Client: The target is NADH-quinone oxidoreductase subunit C from Halobacteroidaceae, possibly a single domain of it.
Target sequence: MEVELLKDQITDSSLEVKPDDLIQVMKILKSDSELAFNYLSNLTAVDYEDYFEVVYHLTSLKYKNLLEVRVRIDYQDPTITSVVDIWSSADWQEREVYDLFGINFSNHPNLKRILLTEDFVGHPLRKDYEM
Starting binder, an 85-residue minibinder: MIKEKDLKKIYKAHEKAVKARAKLVEGGLFDDEEVREAYVKAAVKFLKLLYKHGLNLWNKPMTGKPISYEDFVKLVNKELEEKAQ

This is the structural model for those sequences.
Amino acid sequence: MEVELLKDQITDSSLEVKPDDLIQVMKILKSDSELAFNYLSNLTAVDYEDYFEVVYHLTSLKYKNLLEVRVRIDYQDPTITSVVDIWSSADWQEREVYDLFGINFSNHPNLKRILLTEDFVGHPLRKDYEM
Amino acid sequence: MIKEKDLKKIYKAHEKAVKARAKLVEGGLFDDEEVREAYVKAAVKFLKLLYKHGLNLWNKPMTGKPISYEDFVKLVNKELEEKAQ
Repeated sequence: MEVELLKDQITDSSLEVKPDDLIQVMKILKSDSELAFNYLSNLTAVDYEDYFEVVYHLTSLKYKNLLEVRVRIDYQDPTITSVVDIWSSADWQEREVYDLFGINFSNHPNLKRILLTEDFVGHPLRKDYEM
Repeated sequence: MIKEKDLKKIYKAHEKAVKARAKLVEGGLFDDEEVREAYVKAAVKFLKLLYKHGLNLWNKPMTGKPISYEDFVKLVNKELEEKAQ
């Protein structure tokens, strides 16, 4: 992916990225000298009922810039590649999202519940979660 | 349109969830069962209020300190405008 094409896709400090492009894009966002998004400040998800949207909030401390990265993933098999190798703060945040929404982060070194007990059934922040 | 009374109720739940999450994360209290349970309970309450009012605002500022009520209302209004398209 060309860096200038990526910069043209950013609208209103937001960027939608396809799952297959995520790791390449995130590496560029961190390492490109004009982008330099060196800090992952937030990682969460939105349940749209027929798909999930995984949302990353990135900060460039060098330029004082904020960027929202959004990725749509399948609801029935919700899987996305871990970014823990790019920002270590993703480790526990991916576990939080896994725990509460049931989204799998492939290649995460230790993807286990961090808030709910191991024997808890379900993911309470899903819209289809039964009380 | 969401009534002012309901916006304040949603905001109170948001504020509680953000403060509970900050206690876990910034306080380093992931080993404390009561702190974990308080956060999960607050997060579920906030999210259910959002869903009751047709909002999906969960992806917005849950880090650090709660944003102001005025900024929260701006986020709500932005989401409602986007859905009207």
Every gain, loss and neutral result discussed here is a computational estimate, as are the structures; none of it is measured. The first variant takes Val40, in the binder's second helix, and makes it longer: Val40→Leu. How does it compare with the incumbent, the best design so far?

Consultant: It is predicted to be deleterious, so Val40 stays. In the incumbent, Val40 rests against the target's Leu116, and Leu40 does the same. The binder's Trp58 even picks up a contact with the target's Thr44. The contacts therefore don't account for the loss; one possibility is that the bulkier side chain fits less comfortably here.

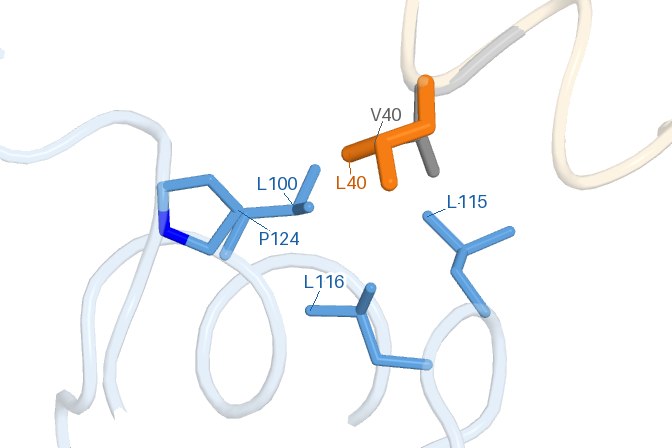
Val40→Leu near the target's Leu100, Leu115, Leu116 and Pro124, with the old side chain in gray, the new one in orange and the target in blue. Each close-up shows one of several predicted models, with close polar atoms joined by dashes; the text counts only contacts that most of the models share.

Client: One turn further along the same helix is Ala43, which touches the target's Leu125. What does Ala43→Ser do?

Consultant: The substitution is predicted to be neutral, and the incumbent keeps Ala43. Ser43 still touches Leu125, while the binder's Asn59, in a loop, loses its contact with the target's Val55. Serine is nearly as small as alanine, which probably explains why the added hydroxyl changes so little.

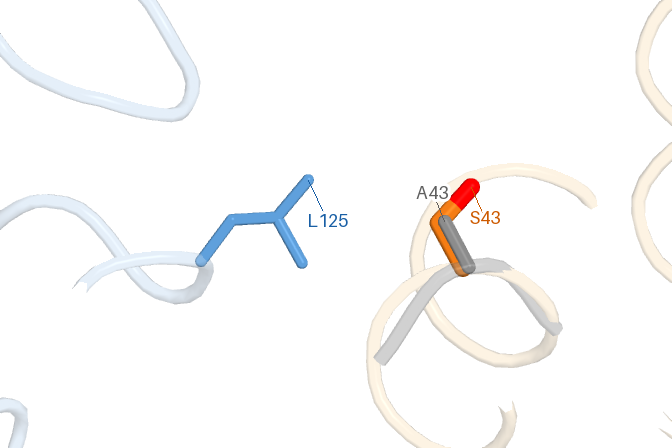
Ala43→Ser beside the target's Leu125.

Client: Tyr39 is also in helix 2, where it hydrogen-bonds to the target's Glu96 and packs against the target's Leu115. What follows from Tyr39→Lys?

Consultant: A large predicted loss; Tyr39 remains. The variant has no reliably modelled placement on the target, so its new contacts can't be read. Lysine could in principle pair with the negative charge of Glu96, but it lacks tyrosine's aromatic ring, and that may leave Leu115 poorly covered.

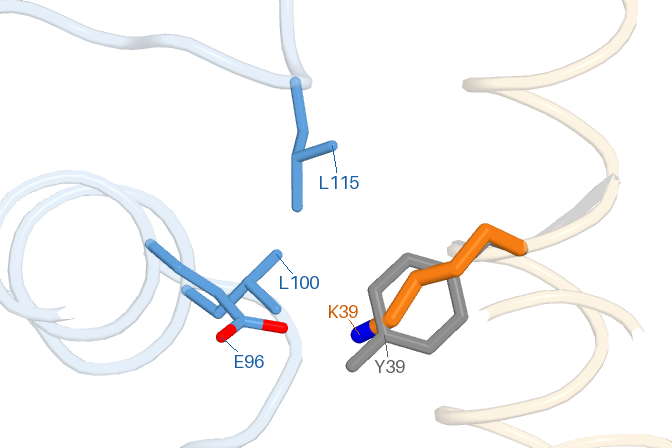
Tyr39→Lys near the target's Glu96, Leu100 and Leu115, with the variant laid onto the earlier design's pose.

Client: Asn59 is in the loop after helix 2, against the target's Val46 and Val55. How does Asn59→Lys fare?

Consultant: No real change in affinity is expected, and Asn59 is retained. Lys59 keeps both valine contacts and adds a salt bridge with the target's Glu53. That extra pairing brings no predicted benefit, perhaps because a salt bridge at a water-exposed surface often contributes little.

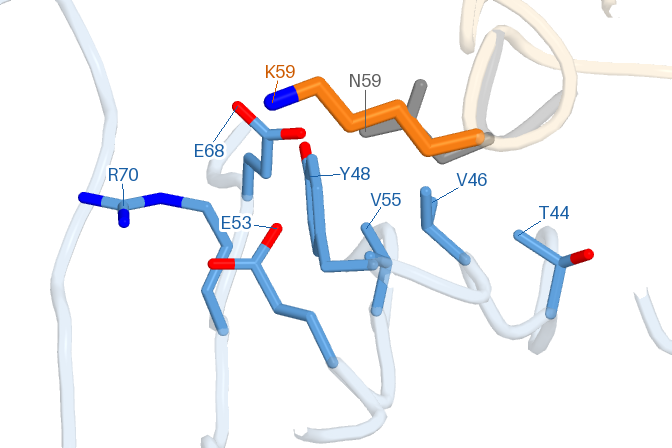
Asn59→Lys among the target's Thr44, Val46, Tyr48, Glu53, Val55, Glu68 and Arg70.

Client: Next door, Lys60 makes only marginal contact with the target's Glu68. What about Lys60→Arg, which preserves the positive charge?

Consultant: Predicted to be neutral, so the incumbent still carries Lys60. Arg60 forms a salt bridge with Glu68 but also sits close to the target's Arg70, another positive charge. The attraction and the repulsion may roughly cancel.

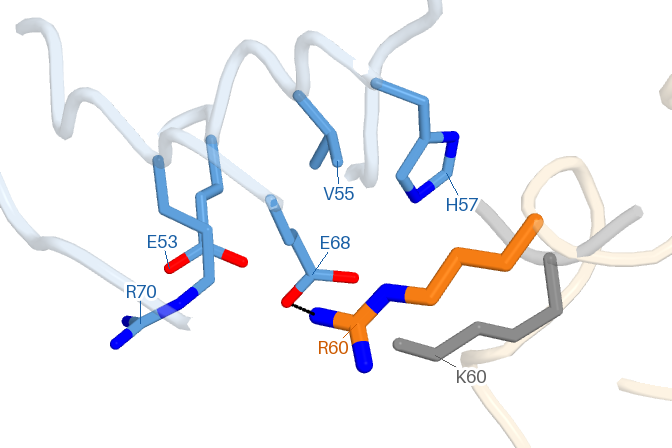
Lys60→Arg near the target's Glu53, Val55, His57, Glu68 and Arg70.

Client: The next variant has two substitutions. Val44→Pro falls in helix 2, where Val44 just grazes the target's Pro124 and Leu125. Trp58→Tyr falls in the loop, where Trp58 hydrogen-bonds to the target's Thr44 and packs on the target's Phe101 and Leu125. What do they do together?

Consultant: Together they are expected to reduce affinity severely, and neither is adopted. No dependable placement emerges for this variant, so there are no new contacts to interpret. Proline commonly disrupts helices, and tyrosine offers less aromatic surface than tryptophan. Either could be responsible; the pair doesn't separate them.

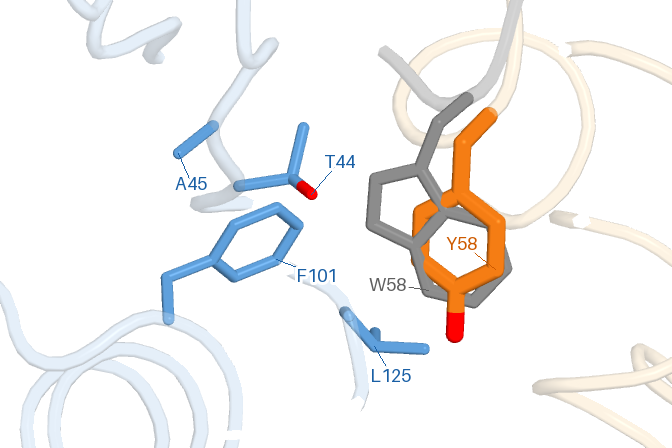
Trp58→Tyr near the target's Thr44, Ala45, Phe101 and Leu125, with the variant laid onto the earlier design's pose.

Client: Back to position 59, this time with an aromatic residue: Asn59→Tyr. What is the effect?

Consultant: A predicted gain, and Tyr59 is carried forward into a new incumbent. Asn59's contacts with the target's Val46 and Val55 give way to packing on the target's Thr44, plus a hydrogen bond from residue 59's backbone to the target's Asn42. The larger aromatic side chain probably offers more surface for contact than asparagine does.

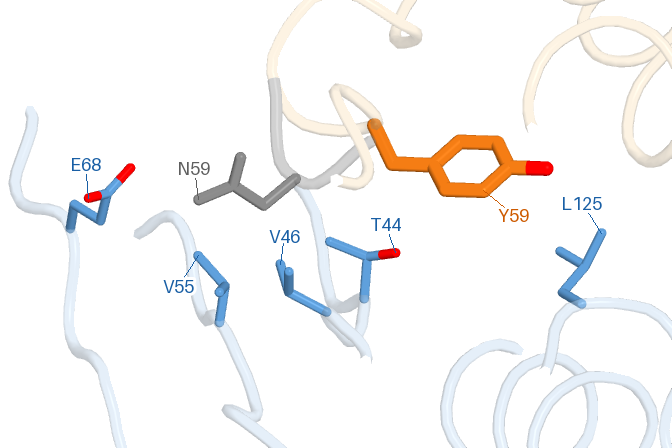
Asn59→Tyr near the target's Thr44, Val46, Val55, Glu68 and Leu125.

Client: With Tyr59 in place, another pair changes the same loop. Asn56 packs on the target's Val46 and Tyr48 and hydrogen-bonds to the target's Lys127, while Lys60 now forms a salt bridge with the target's Glu68. How do Asn56→Lys and Lys60→Phe perform together?

Consultant: They are predicted to be deleterious as a pair, so Asn56 and Lys60 both stay. Lys56 keeps Tyr48 but loses Val46, and its positive charge lies close to that of Lys127. Phe60 finds no steady partner, and the salt bridge with Glu68 disappears. Elsewhere, the binder's Met62 gains contact with the target's Thr44 as Tyr59 loses it. Unfavorable charge changes at both positions are a plausible cause, but their shares can't be divided.

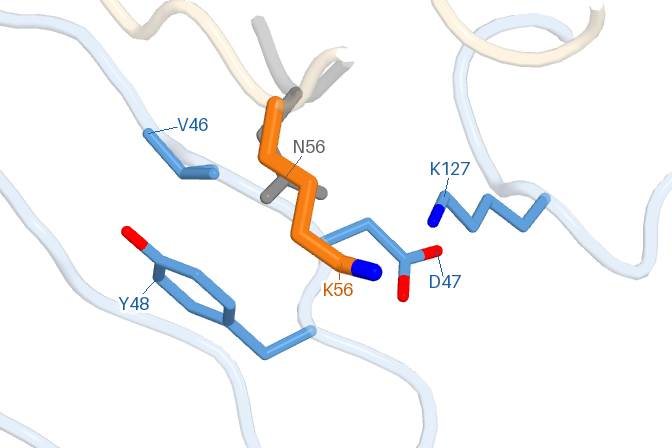
Asn56→Lys near the target's Val46, Asp47, Tyr48 and Lys127.

Client: Ile67 is in a loop and has no steady contact with the target. What does Ile67→Met change?

Consultant: Essentially nothing: the predicted effect is neutral, and Ile67 is kept. Met67 makes no steady contact either. Exchanging one nonpolar residue for another away from the target would be expected to matter little.

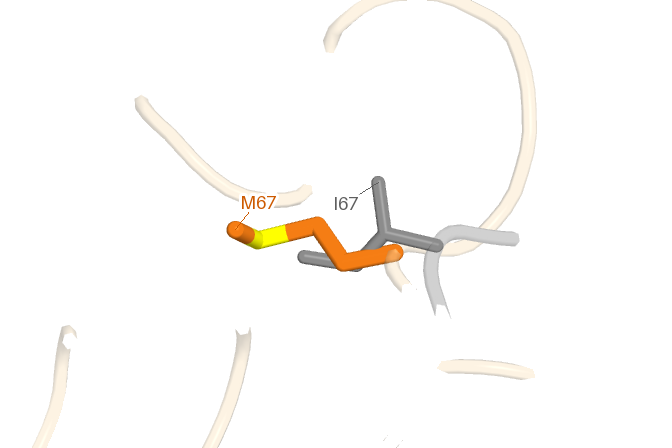
Ile67→Met, with no target residue close enough to be drawn.

Client: The following variant alters two aromatic residues. Phe30, in the loop between the first two helices, packs on the target's Trp92, Ile114 and Leu115. Tyr51, in helix 2, packs on the target's Lys127, and its side chain hydrogen-bonds to the backbone of the target's Leu125. What happens with Phe30→Leu and Tyr51→Gln?

Consultant: The pair is expected to reduce affinity, and the incumbent retains both aromatics. Leu30 holds on to Trp92 but loses Ile114 and Leu115. Gln51 still packs on Lys127 but no longer hydrogen-bonds to Leu125. Both positions give up contacts along with their aromatic rings, which fits the loss without showing which matters more.

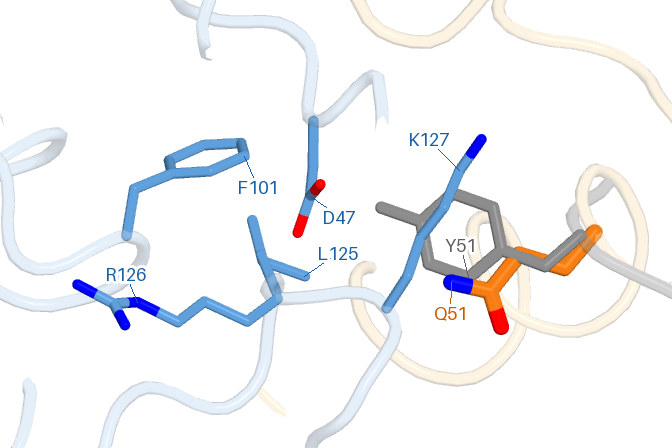
Tyr51→Gln near the target's Asp47, Phe101, Leu125, Arg126 and Lys127.

Client: Leu47, in helix 2, packs on the target's Leu125, and Pro61, in the loop, has no steady target contact. What is the verdict on Leu47→Gln with Pro61→Ala?

Consultant: This pair is predicted to be beneficial, and both substitutions enter the incumbent. Gln47 still packs on Leu125, and Ala61 is as free of steady contacts as Pro61. The listed contacts thus leave the gain unexplained. A polar side chain may suit a partly exposed spot at position 47, but the credit can't be assigned to either change.

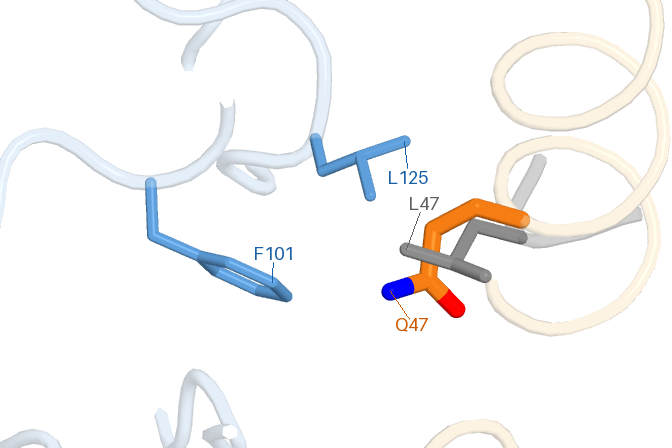
Leu47→Gln near the target's Phe101 and Leu125.

Client: Two of these positions now change again, Phe30→Ile and Gln47→Asn. Phe30 still covers the target's Trp92, Ile114 and Leu115, and Gln47 rests on the target's Leu125. Where does this variant land?

Consultant: Below the incumbent, with a predicted loss; Phe30 and Gln47 remain. Ile30 keeps only Ile114. Asn47 stays on Leu125 and adds a side-chain hydrogen bond to that residue's backbone, yet the binder's Arg36 loses its own hydrogen bond to the backbone of the target's Leu115. Losing the aromatic surface that covers Trp92 may outweigh the new bond, though the two substitutions aren't separated.

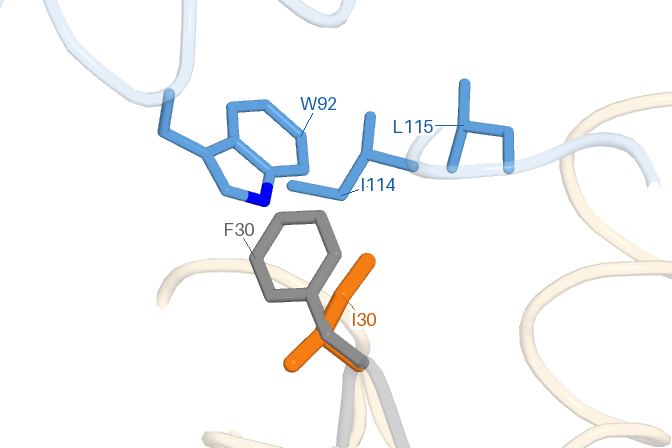
Phe30→Ile near the target's Trp92, Ile114 and Leu115.

Client: Val25, in the first helix, packs on the target's Trp92, and Ala43 now only brushes the target's Leu125. What do Val25→Glu and Ala43→Ile do in combination?

Consultant: They bring a large predicted loss, and neither is taken up. Glu25 still touches Trp92, and Ile43 reaches the target's Leu100. Other binder residues gain contacts too: Tyr39 with the target's Glu96, Lys48 with its Met131 and Asn56 with its Tyr48. More contacts, then, accompany a much poorer prediction. A negative charge set against nonpolar Trp92 is one likely problem, and extra bulk at position 43 another; the data don't decide between them.

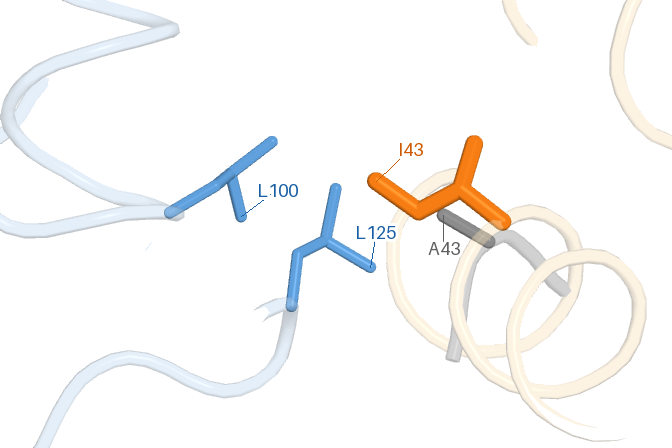
Ala43→Ile near the target's Leu100 and Leu125.

Client: Tyr39→Phe removes just the hydroxyl from the helix 2 residue that meets the target's Glu96 and Leu115. How much does that matter?

Consultant: Enough for a predicted loss, so Tyr39 stays. Phe39 still packs on Leu115 but can't maintain the hydrogen bond to Glu96. As this is a single substitution that spares the ring, the hydroxyl itself appears to be valuable.

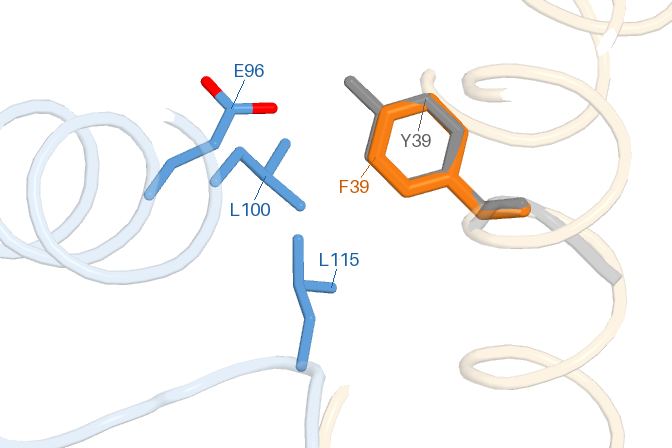
Tyr39→Phe near the target's Glu96, Leu100 and Leu115.

Client: Lys41 is in helix 2 but has no steady contact with the target. What does the charge reversal Lys41→Glu do?

Consultant: On its own it is predicted to be neutral, and the incumbent keeps Lys41. Glu41 makes no steady contact either, so the reversed charge probably has no close partner on the target to attract or repel.

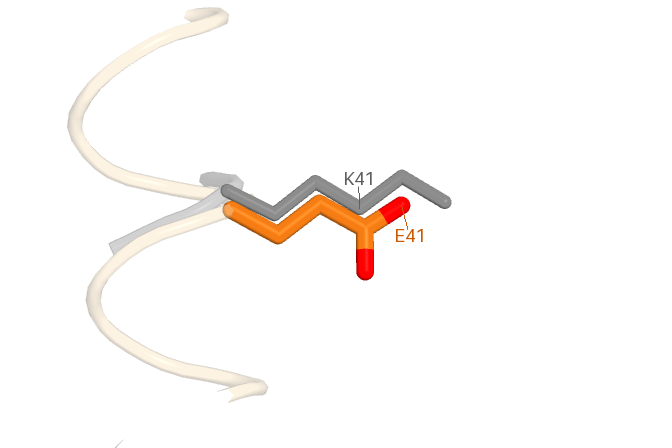
Lys41→Glu, with no target residue close enough to be drawn.

Client: Now Lys41→Glu is combined with Tyr59→Asp. In the current model, Tyr59 packs on the target's Val46 and Val55. What does this pair do?

Consultant: It is expected to enhance affinity, and both substitutions are carried forward. Asp59 keeps the two valine contacts and forms a salt bridge with the target's Arg70, despite lying close to the like charge of the target's Glu68. Lys48 also gains the target's Met131, and Met62's backbone hydrogen-bonds to the target's Asn42, while Lys60 comes near the like-charged Arg70. Since Lys41→Glu alone is neutral in this same background, the gain most likely depends on Asp59, with its pairing to Arg70 as a reasonable explanation.

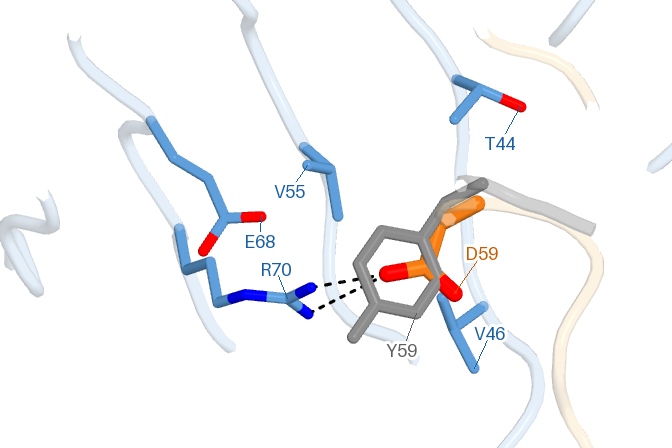
Tyr59→Asp near the target's Thr44, Val46, Val55, Glu68 and Arg70.

Client: Which design is best overall, and how far has it moved from the start?

Consultant: The last variant is the overall best, with a large predicted gain over the starting design. It carries Glu41, Gln47, Asp59 and Ala61.
Final binder: MIKEKDLKKIYKAHEKAVKARAKLVEGGLFDDEEVREAYVEAAVKFQKLLYKHGLNLWDKAMTGKPISYEDFVKLVNKELEEKAQ

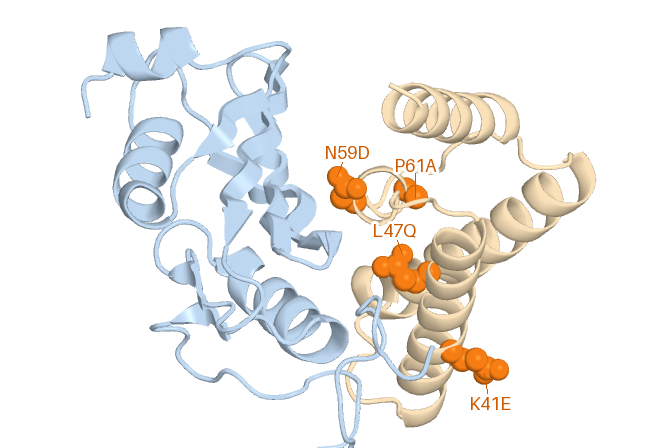
The whole final complex, with the target in pale blue, the binder in pale orange and the side chains that differ from the start as orange spheres.

Client: What does this target want from a binder?

Consultant: The predictions favor an aromatic and nonpolar core with well-placed polar groups. Tyr39 has the clearest case: it needs its ring against the target's Leu115 and its hydroxyl for Glu96, since phenylalanine loses ground and lysine loses far more. Phe30 should probably stay aromatic to cover Trp92 and its neighbors; leucine and isoleucine both accompany losses, though always beside a second change. Tyr51 and Trp58 look important for similar reasons, with the same caveat.

Size matters along helix 2. Position 40 favors valine over leucine, and position 43 accepts alanine or serine, while isoleucine appears only in a poor pair. Gln47 belongs to a favorable pair, so its own contribution is unsettled. In helix 1, Val25 suits Trp92, and Arg21, never varied, pairs with Glu96 in the final model.

In the loop, charge needs matching to the immediate surroundings. At position 59, tyrosine improves on asparagine, lysine does not, and aspartate, facing Arg70, looks best. Position 60 accepts lysine or arginine equally.

What to avoid is a positive charge at position 56, close to Lys127, a negative one against Trp92, and proline within helix 2, though each of these warnings comes from a paired variant. Positions without target contact, such as 41 and 67, offer little predicted return. Nor is adding contacts a goal in itself: several variants gain them and still fare worse.